# Fitting a minibinder to a thermonuclease family protein

The site on this target, a thermonuclease family protein from Alphaproteobacteria, posed a problem of mixed chemistry. Arginines, acidic side chains and a tyrosine ring shared a surface made of strand, helix and loop. A binder had to cover the nonpolar parts without leaving charges or backbone groups short of partners.

Target sequence: MTRHLPFLALAACTPAPPAMAQAEPLADCRITDGDTIRCGDERIRLLGIDAPELPGHCRQGRDCVEGDPYASTETLRRAMQGRLTIARAGTDRYGRTLAVVYADGVNLSCAQIEAGQAEYVERWDNGGMVARDCPGVR

Starting minibinder, 65 residues: MNKERRKRIEELAEEMKKIYKRKMIDPGPFMMKIFAAVKNGIPLSPEEEKEFLKELERAAKVFGQ

Predicted complex (target, then binder):
């Protein structure tokens, strides 16, 4: 004889929204390289990652990420398909917005890391906003 | 001979510009310089031509279907 197990509906409400739910719409974007886009007049640096630069633009005295900048930009372009939203985390000294950008809820910094087209840089991940979305970067 | 080479460089630069537009790539300073020079009928230096053709080959490796 099997006992009936009553269905218990547990209503757990934790209304703290994820960063993605607070992200603002973003439009009119073009790709500068695998970690940088320009949307209208706003230059946006994707938080927590470093991608291969266009040839001849690796600054002297800096370790630049190895790789193919065209492959990195193509991966970003494909990942950017869909509705773009942005969660701004600050600005740098060059006037670029530091931000996480989402395409249909996918963190683009994570997409670039997971595709092998950008390197995770922990000291650039303000508050762990990238690592929370793709914890394997640790 | 120089006229034909210059015409070929201009055609390749127009193709590269179309690729950048189609792929939503915002050109960097070097490629902006190349596109401006070709648009204004200014010949590329031998160094600029060599670097441009290298860049075209790199892009074609990724996009060249």
């Amino acid at each position: 004889m099997t006992r009936h197990l009553p269905f218990l509906a547990l209503a757990a409400c934790t209304p703290a929204p994820p960063a993605m739910a607070q992200a603002e719409p973003l439009a009119d974007c073009r790709i500068t390289d695998g970690d940088t886009i320009r949307c209208g007049d706003e230059r946006i640096r994707l938080l927590g990652i470093d991608a291969p630069e266009l040839p001849g633009h690796c600054r002297q005295g800096r370790d630049c990420v190895e790789g193919d900048p065209y492959a990195s930009t193509e991966t970003l372009r494909r990942a950017m398909q869909g509705r773009l939203t942005i969660a701004r985390a600050g600005t740098d000294r060059y006037g670029r917005t530091l931000a996480v950008v989402y395409a249909d809820g996918v963190n683009l910094s994570c997409a670039q890391i997971e595709a092998g087209q950008a390197e995770y840089v922990e000291r650039w991940d303000n508050g762990g906003m990238v690592a929370r979305d793709c914890p394997g970067v640790r | 001979m120089n006229k034909e080479r210059r015409k070929r460089i201009e055609e390749l630069a127009e193709e590269m510009k179309k690729i950048y537009k189609r792929k939503m790539i915002d050109p960097g300073p070097f490629m902006m310089k190349i596109f401006a020079a070709v648009k204004n009928g200014i010949p590329l230096s031998p160094e600029e031509e060599k670097e441009f053709l290298k860049e075209l080959e790199r892009a074609a490796k990724v996009f060249g279907q």

All structures were computer models, and the effects on binding were predicted from them rather than measured. Each design was made from the best one so far, the incumbent, and compared with it.

## R58I

R58I came out far behind the starting design in the prediction. In the binder's third helix, R58 had rested against target Y70, but with isoleucine the binder could not be placed reliably. Arginine's long chain and flat charged end can lie along an aromatic ring, an arrangement that a short, branched side chain may have been unable to copy.

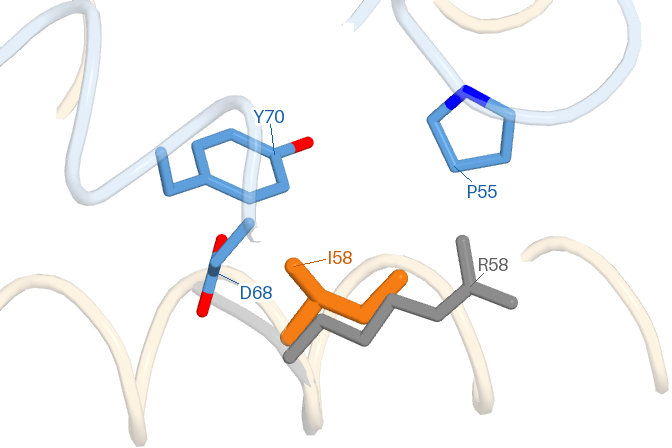
R58I overlaid on the earlier pose, with the old side chain in gray, the new one in orange and target P55, D68 and Y70 in blue. These views use one predicted model apiece and draw its polar contacts as dashes; the text follows the consensus of the predictions, so the two can differ.

## M24E

M24E was predicted to be severely damaging. M24, in the loop after the binder's first helix, had formed a backbone-to-backbone hydrogen bond with I31 in a target strand. Glutamate has the same backbone, yet the variant's binding mode was uncertain. Replacing a nonpolar side chain with a charge may have unsettled the loop.

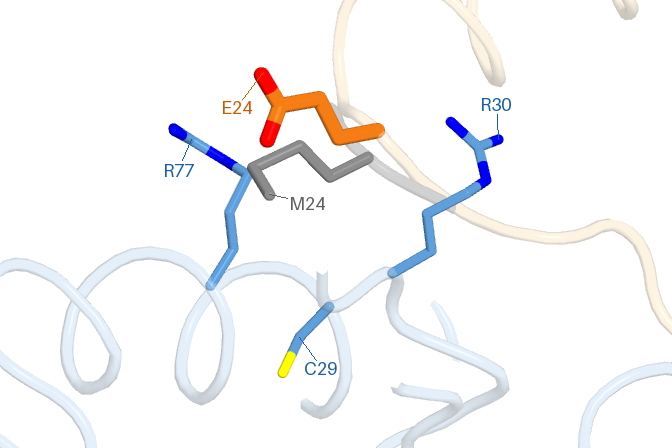
M24E with target C29, R30 and R77.

## Y20S

The design carrying Y20S fell behind in the prediction. From the binder's first helix, Y20 had both touched target Y70 and hydrogen-bonded to it. The variant had no dependable placement. Serine kept a hydroxyl, but probably lacked the reach and surface of the ring.

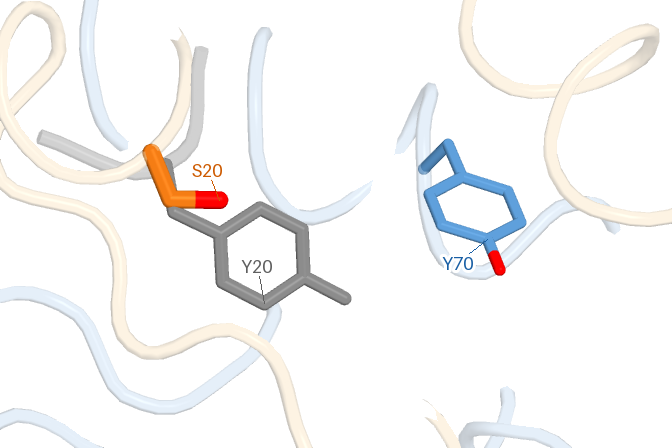
Y20S with target Y70.

## V62S

With V62S, the prediction worsened sharply. V62, in the binder's third helix, had nestled against target Y70 and A71, and no convincing complex emerged without it. A smaller, polar side chain was probably a poor cover for that ring and methyl group.

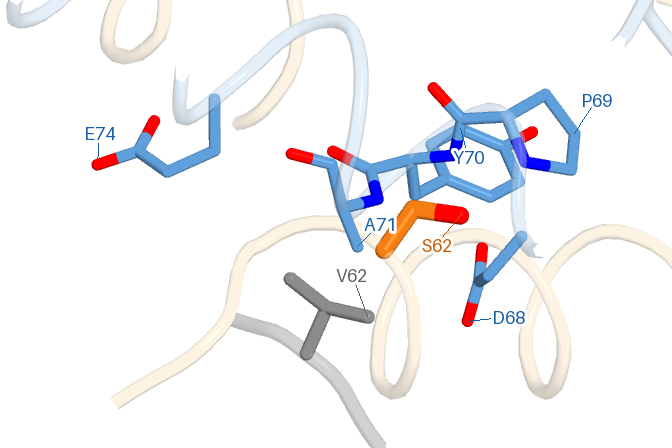
V62S overlaid on the earlier pose, with target D68, P69, Y70, A71 and E74.

## Y20N/I25N/D26R

Y20N/I25N/D26R finished far behind the incumbent in the prediction. Binder Y20 had engaged target Y70, while loop residue I25 had only grazed target I31, Y70 and T73. Its neighbor D26 had paired with the backbone of target I31 and formed a salt bridge with target R38.

The variant's position was unresolved. Turning D26 positive could have replaced attraction with repulsion, but the damage could not be assigned to a single mutation.

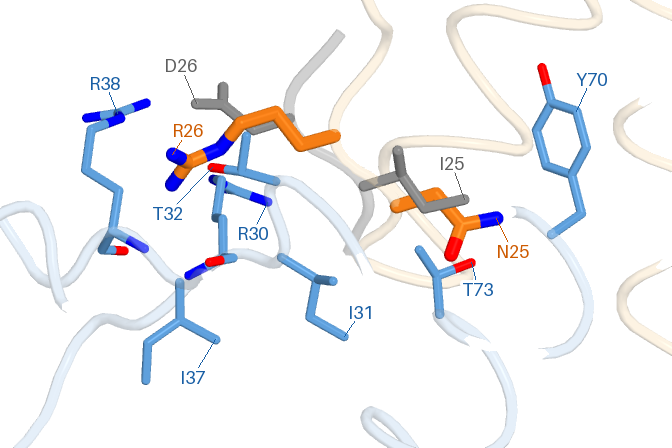
D26R and I25N overlaid on the earlier pose, with target residues including R30, I31, R38 and Y70.

## K23R/E51P/A59S

The combination K23R/E51P/A59S was predicted to be damaging. K23, in the binder's first helix, had made a salt bridge with target E74 while lying against the like-charged target R77. In the third helix, A59 had touched target Y70, and E51 had no lasting contact.

The new contacts could not be established. A bulkier cation beside R77, a proline in a helix and a hydroxyl against a ring were all plausible liabilities.

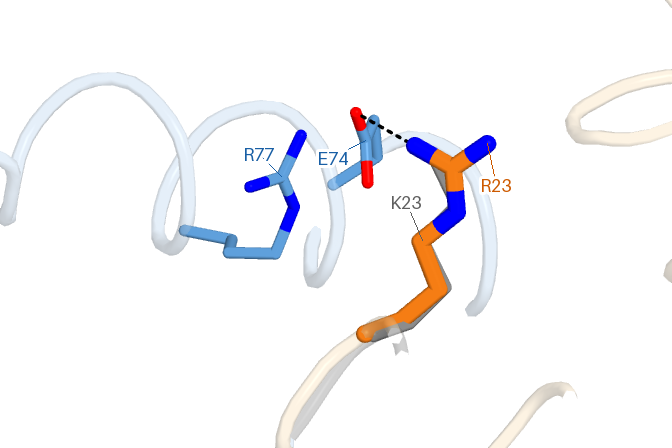
K23R with target E74 and R77.

## E55R

E55R brought a large predicted loss. In the binder's third helix, E55 had fitted against target P55 and Y70 and hydrogen-bonded to the tyrosine. The arginine variant gave no trustworthy complex, suggesting that a longer, oppositely charged side chain did not suit this spot.

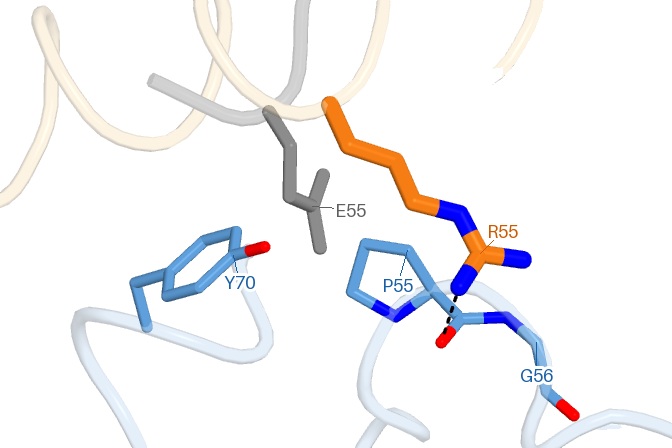
E55R with target P55, G56 and Y70.

## P29V/E55Q/F63L

The prediction put P29V/E55Q/F63L far behind. P29, in the binder's second helix, had met target H57. In the third helix, E55 had contacted target P55 and Y70, and F63 had lain against target Y70 and E74.

No clear binding arrangement remained. Proline's rigidity, a negative charge and an aromatic ring all disappeared together, so their effects were inseparable. The starting design was still the incumbent.

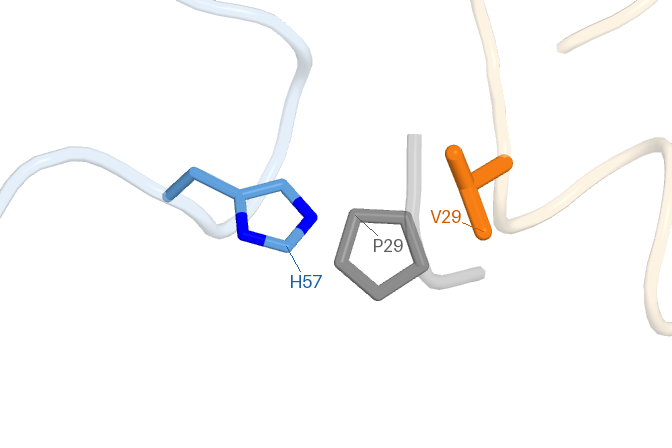
P29V overlaid on the earlier pose, with target H57.

## G28S/M32K/P43K

G28S/M32K/P43K came out ahead in the prediction. In the binder's loop, G28 had merely brushed target L54, whereas S28 hydrogen-bonded to the backbone of target P55. Binder positions 32, in the second helix, and 43, in the following loop, had no persistent target contact before or after.

Nearby, binder M24 gained contact with target R77, and binder D26 gained a hydrogen bond to target T32. Serine may have helped seat the loop, although the lysines could have contributed indirectly. All three mutations were carried forward in the new incumbent.

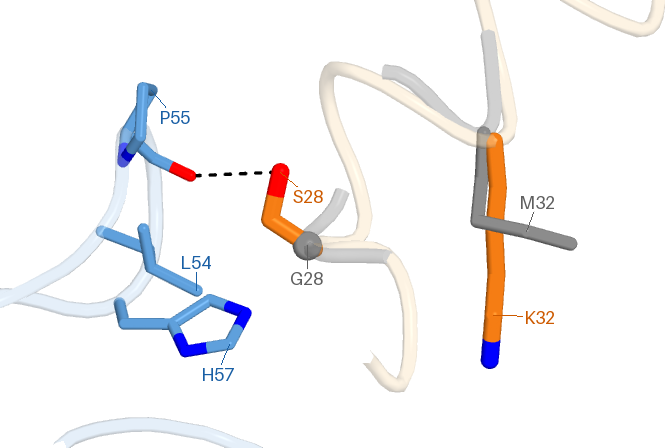
G28S and M32K with target L54, P55 and H57.

## K21Q

K21Q was predicted to be tolerated, finishing about level with the incumbent. K21, in the binder's first helix, had only skimmed target R30, and glutamine made no regular contact. Binder M24 also lost its contact with target R77. Neither interaction appeared to matter much, and the mutation was not kept.

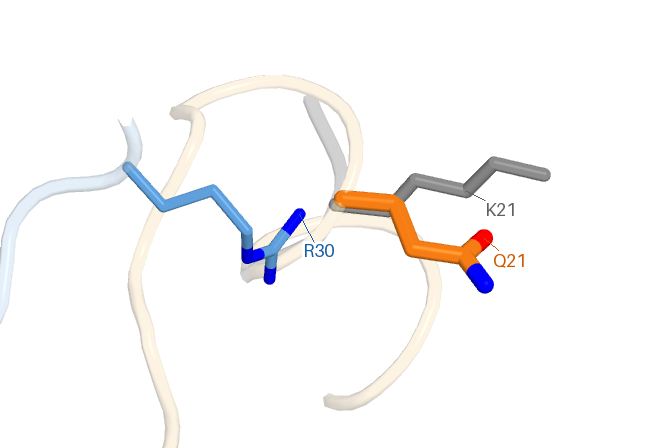
K21Q with target R30.

## I25A/E55L/A59I

For I25A/E55L/A59I, the predicted damage was heavy. In the incumbent's loop, I25 had lain against target Y70 and T73 and made a backbone hydrogen bond to target R30. From the third helix, E55 had touched target P55, and A59 target Y70.

The variant could not be positioned with confidence. Shrinking residue 25 might have left a gap, enlarging residue 59 might have crowded Y70, and leucine removed a carboxylate. This design did not distinguish among those possibilities.

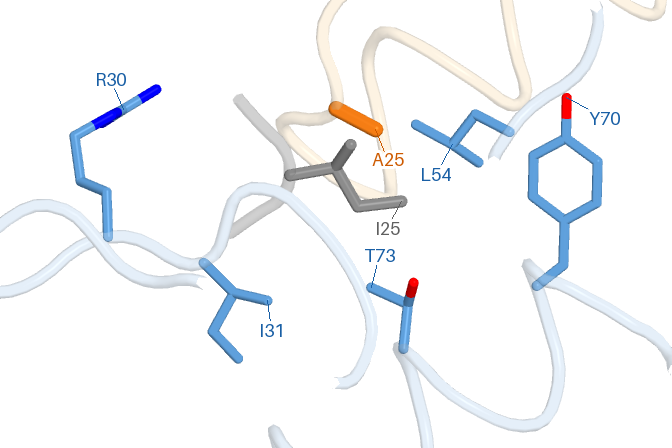
I25A with target R30, I31, L54, Y70 and T73.

## V62F

V62F trailed the incumbent in the prediction. Phenylalanine kept valine's contacts with target Y70 and A71 and also reached target E74, while binder R58 gained contact with target P55. However, binder K23 and F63 no longer packed against E74, and binder E55 lost its packing with P55.

The larger ring seemed to gain contact at its neighbors' expense. Together with V62S, this suggested a preference for a compact nonpolar residue.

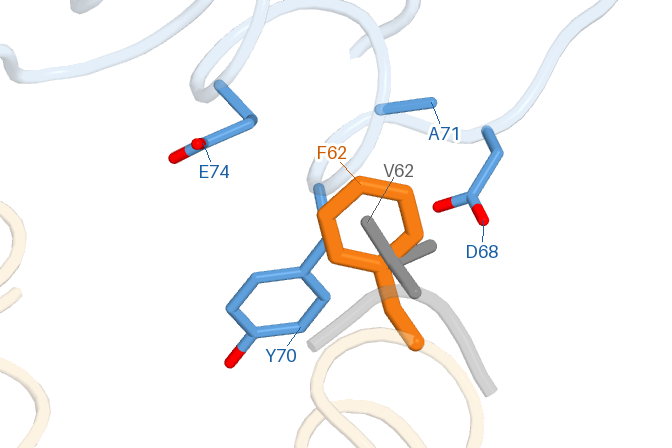
V62F with target D68, Y70, A71 and E74.

## E55V

E55V was predicted to be highly damaging. In this incumbent, binder E55 had rested on target P55 without the earlier hydrogen bond to target Y70, so that bond could not by itself explain why valine left the binding mode uncertain. Since arginine had also fared badly, glutamate's combination of length and negative charge may have mattered.

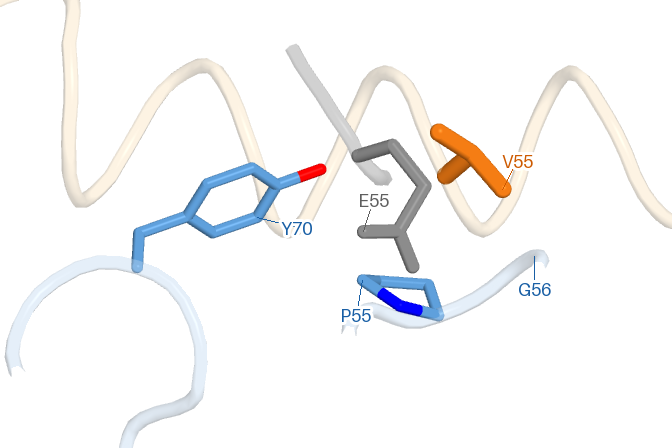
E55V with target P55, G56 and Y70.

## S28A

S28A dropped far behind in the prediction. The binder's loop serine had hydrogen-bonded to the backbone of target P55, and the alanine variant yielded no reliable complex. This supported a role for the hydroxyl, although glycine had allowed a defined interface without one. Perhaps a side chain here was worth its space only if it could also make a polar interaction.

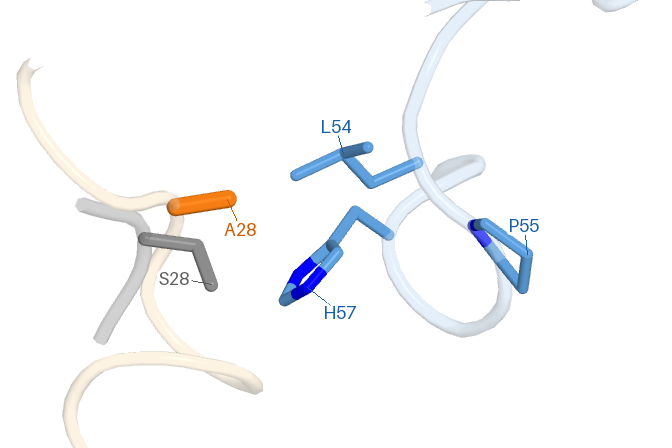
S28A with target L54, P55 and H57.

## Y20V

A steep predicted decline followed Y20V. Binder Y20 had still been touching and hydrogen-bonding to target Y70, and with valine the interface could not be defined. Neither a small polar residue nor a small nonpolar one had replaced tyrosine successfully, which pointed to a need for its size or ring, either at the interface or within the binder.

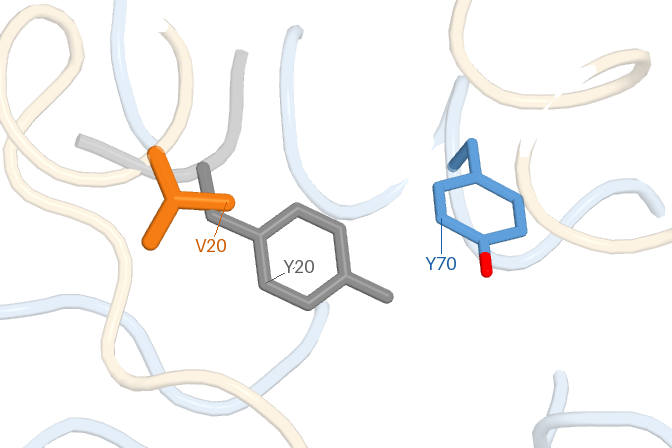
Y20V with target Y70.

## F52Y

F52Y was predicted to be strongly advantageous, and this design became the incumbent. Neither residue at this position in the binder's third helix made sustained contact with the target.

The differences appeared elsewhere. Binder M24 gained contact with target R30, binder I25 reached target R77, and binder D26 added a salt bridge to R30. Meanwhile, binder Y20 lost both its interactions with target Y70, and binder K23 lost its packing against target E74 but kept the salt bridge. The added hydroxyl may have shifted how the helices sat together, but the contacts did not reveal a mechanism.

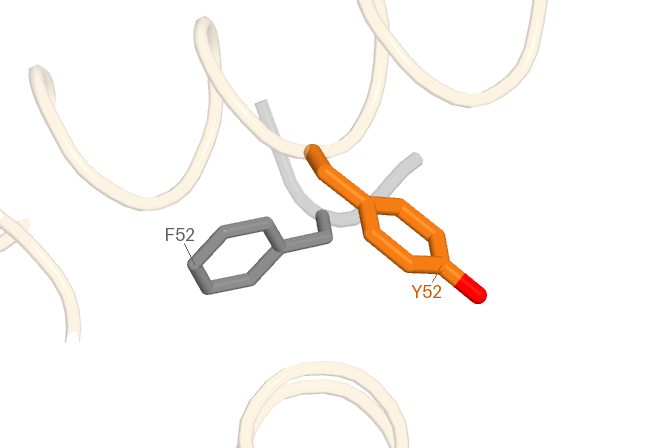
F52Y, with no target residue close enough to be drawn.

## K23Y

K23Y came out far behind the new incumbent in the prediction. Binder K23 had paired with target E74 while lying beside target R77, and the tyrosine variant had no well-supported placement. Any relief from repulsion by R77 was apparently outweighed by the lost salt bridge or the ring's bulk. Lysine was retained.

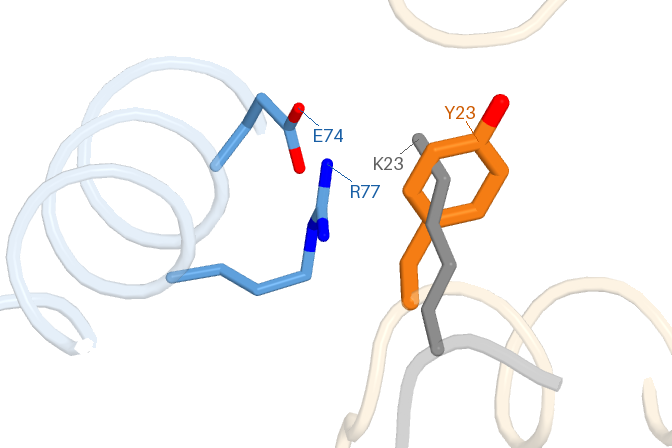
K23Y with target E74 and R77.

## G28S/M32K/P43K/F52Y in the complex

The best design overall carried G28S/M32K/P43K/F52Y. It came out far ahead of the start in the prediction, with a confidently modelled interface.

Final sequence: MNKERRKRIEELAEEMKKIYKRKMIDPSPFMKKIFAAVKNGIKLSPEEEKEYLKELERAAKVFGQ

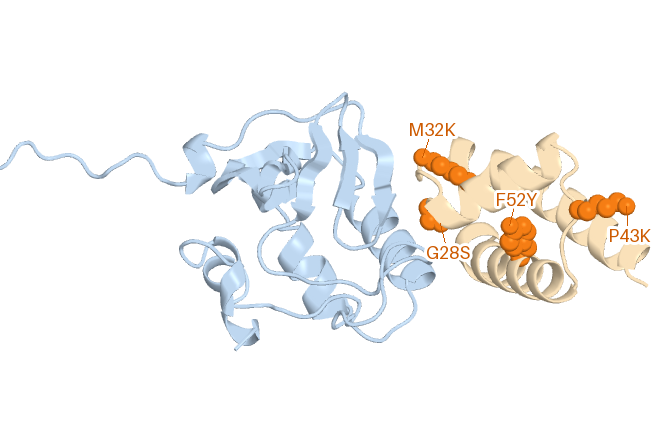
The whole final complex, with the target in pale blue, the binder in pale orange and the side chains that differ from the start as orange spheres.

## What the predictions favored

Around target Y70, the predictions favored a close fit from the binder's third helix. E55 supplied a hydrogen bond, and R58 lay against the ring while forming a salt bridge with target D68. Small A59, compact V62 and aromatic F63 completed the cover. Single mutations supported the choices at 55, 58 and 62, whereas 59 and 63 were changed only in combinations.

Along the target strand, the favored binder loop paired with the backbone of target I31 through M24 and D26. It offered nonpolar side chains at 24 and 25 and an acid at 26 for target R30 and R38, although 25 and 26 were never changed alone. Just before the loop, lysine at 23 suited target E74.

At the target's loop, binder P29 met H57 and binder F30 met P55. Serine was preferred to alanine at binder position 28, though in the final model it rested against target L54 without its earlier hydrogen bond. Tyrosines were favored at binder positions 20 and 52 despite lying outside the final contacts, so a lack of contact did not make a position safe to ignore.

The predictions argued against a negative charge at binder position 24, arginine or valine at 55, a short branched residue at 58, a polar or bulky one at 62, tyrosine at 23 and small replacements at 20.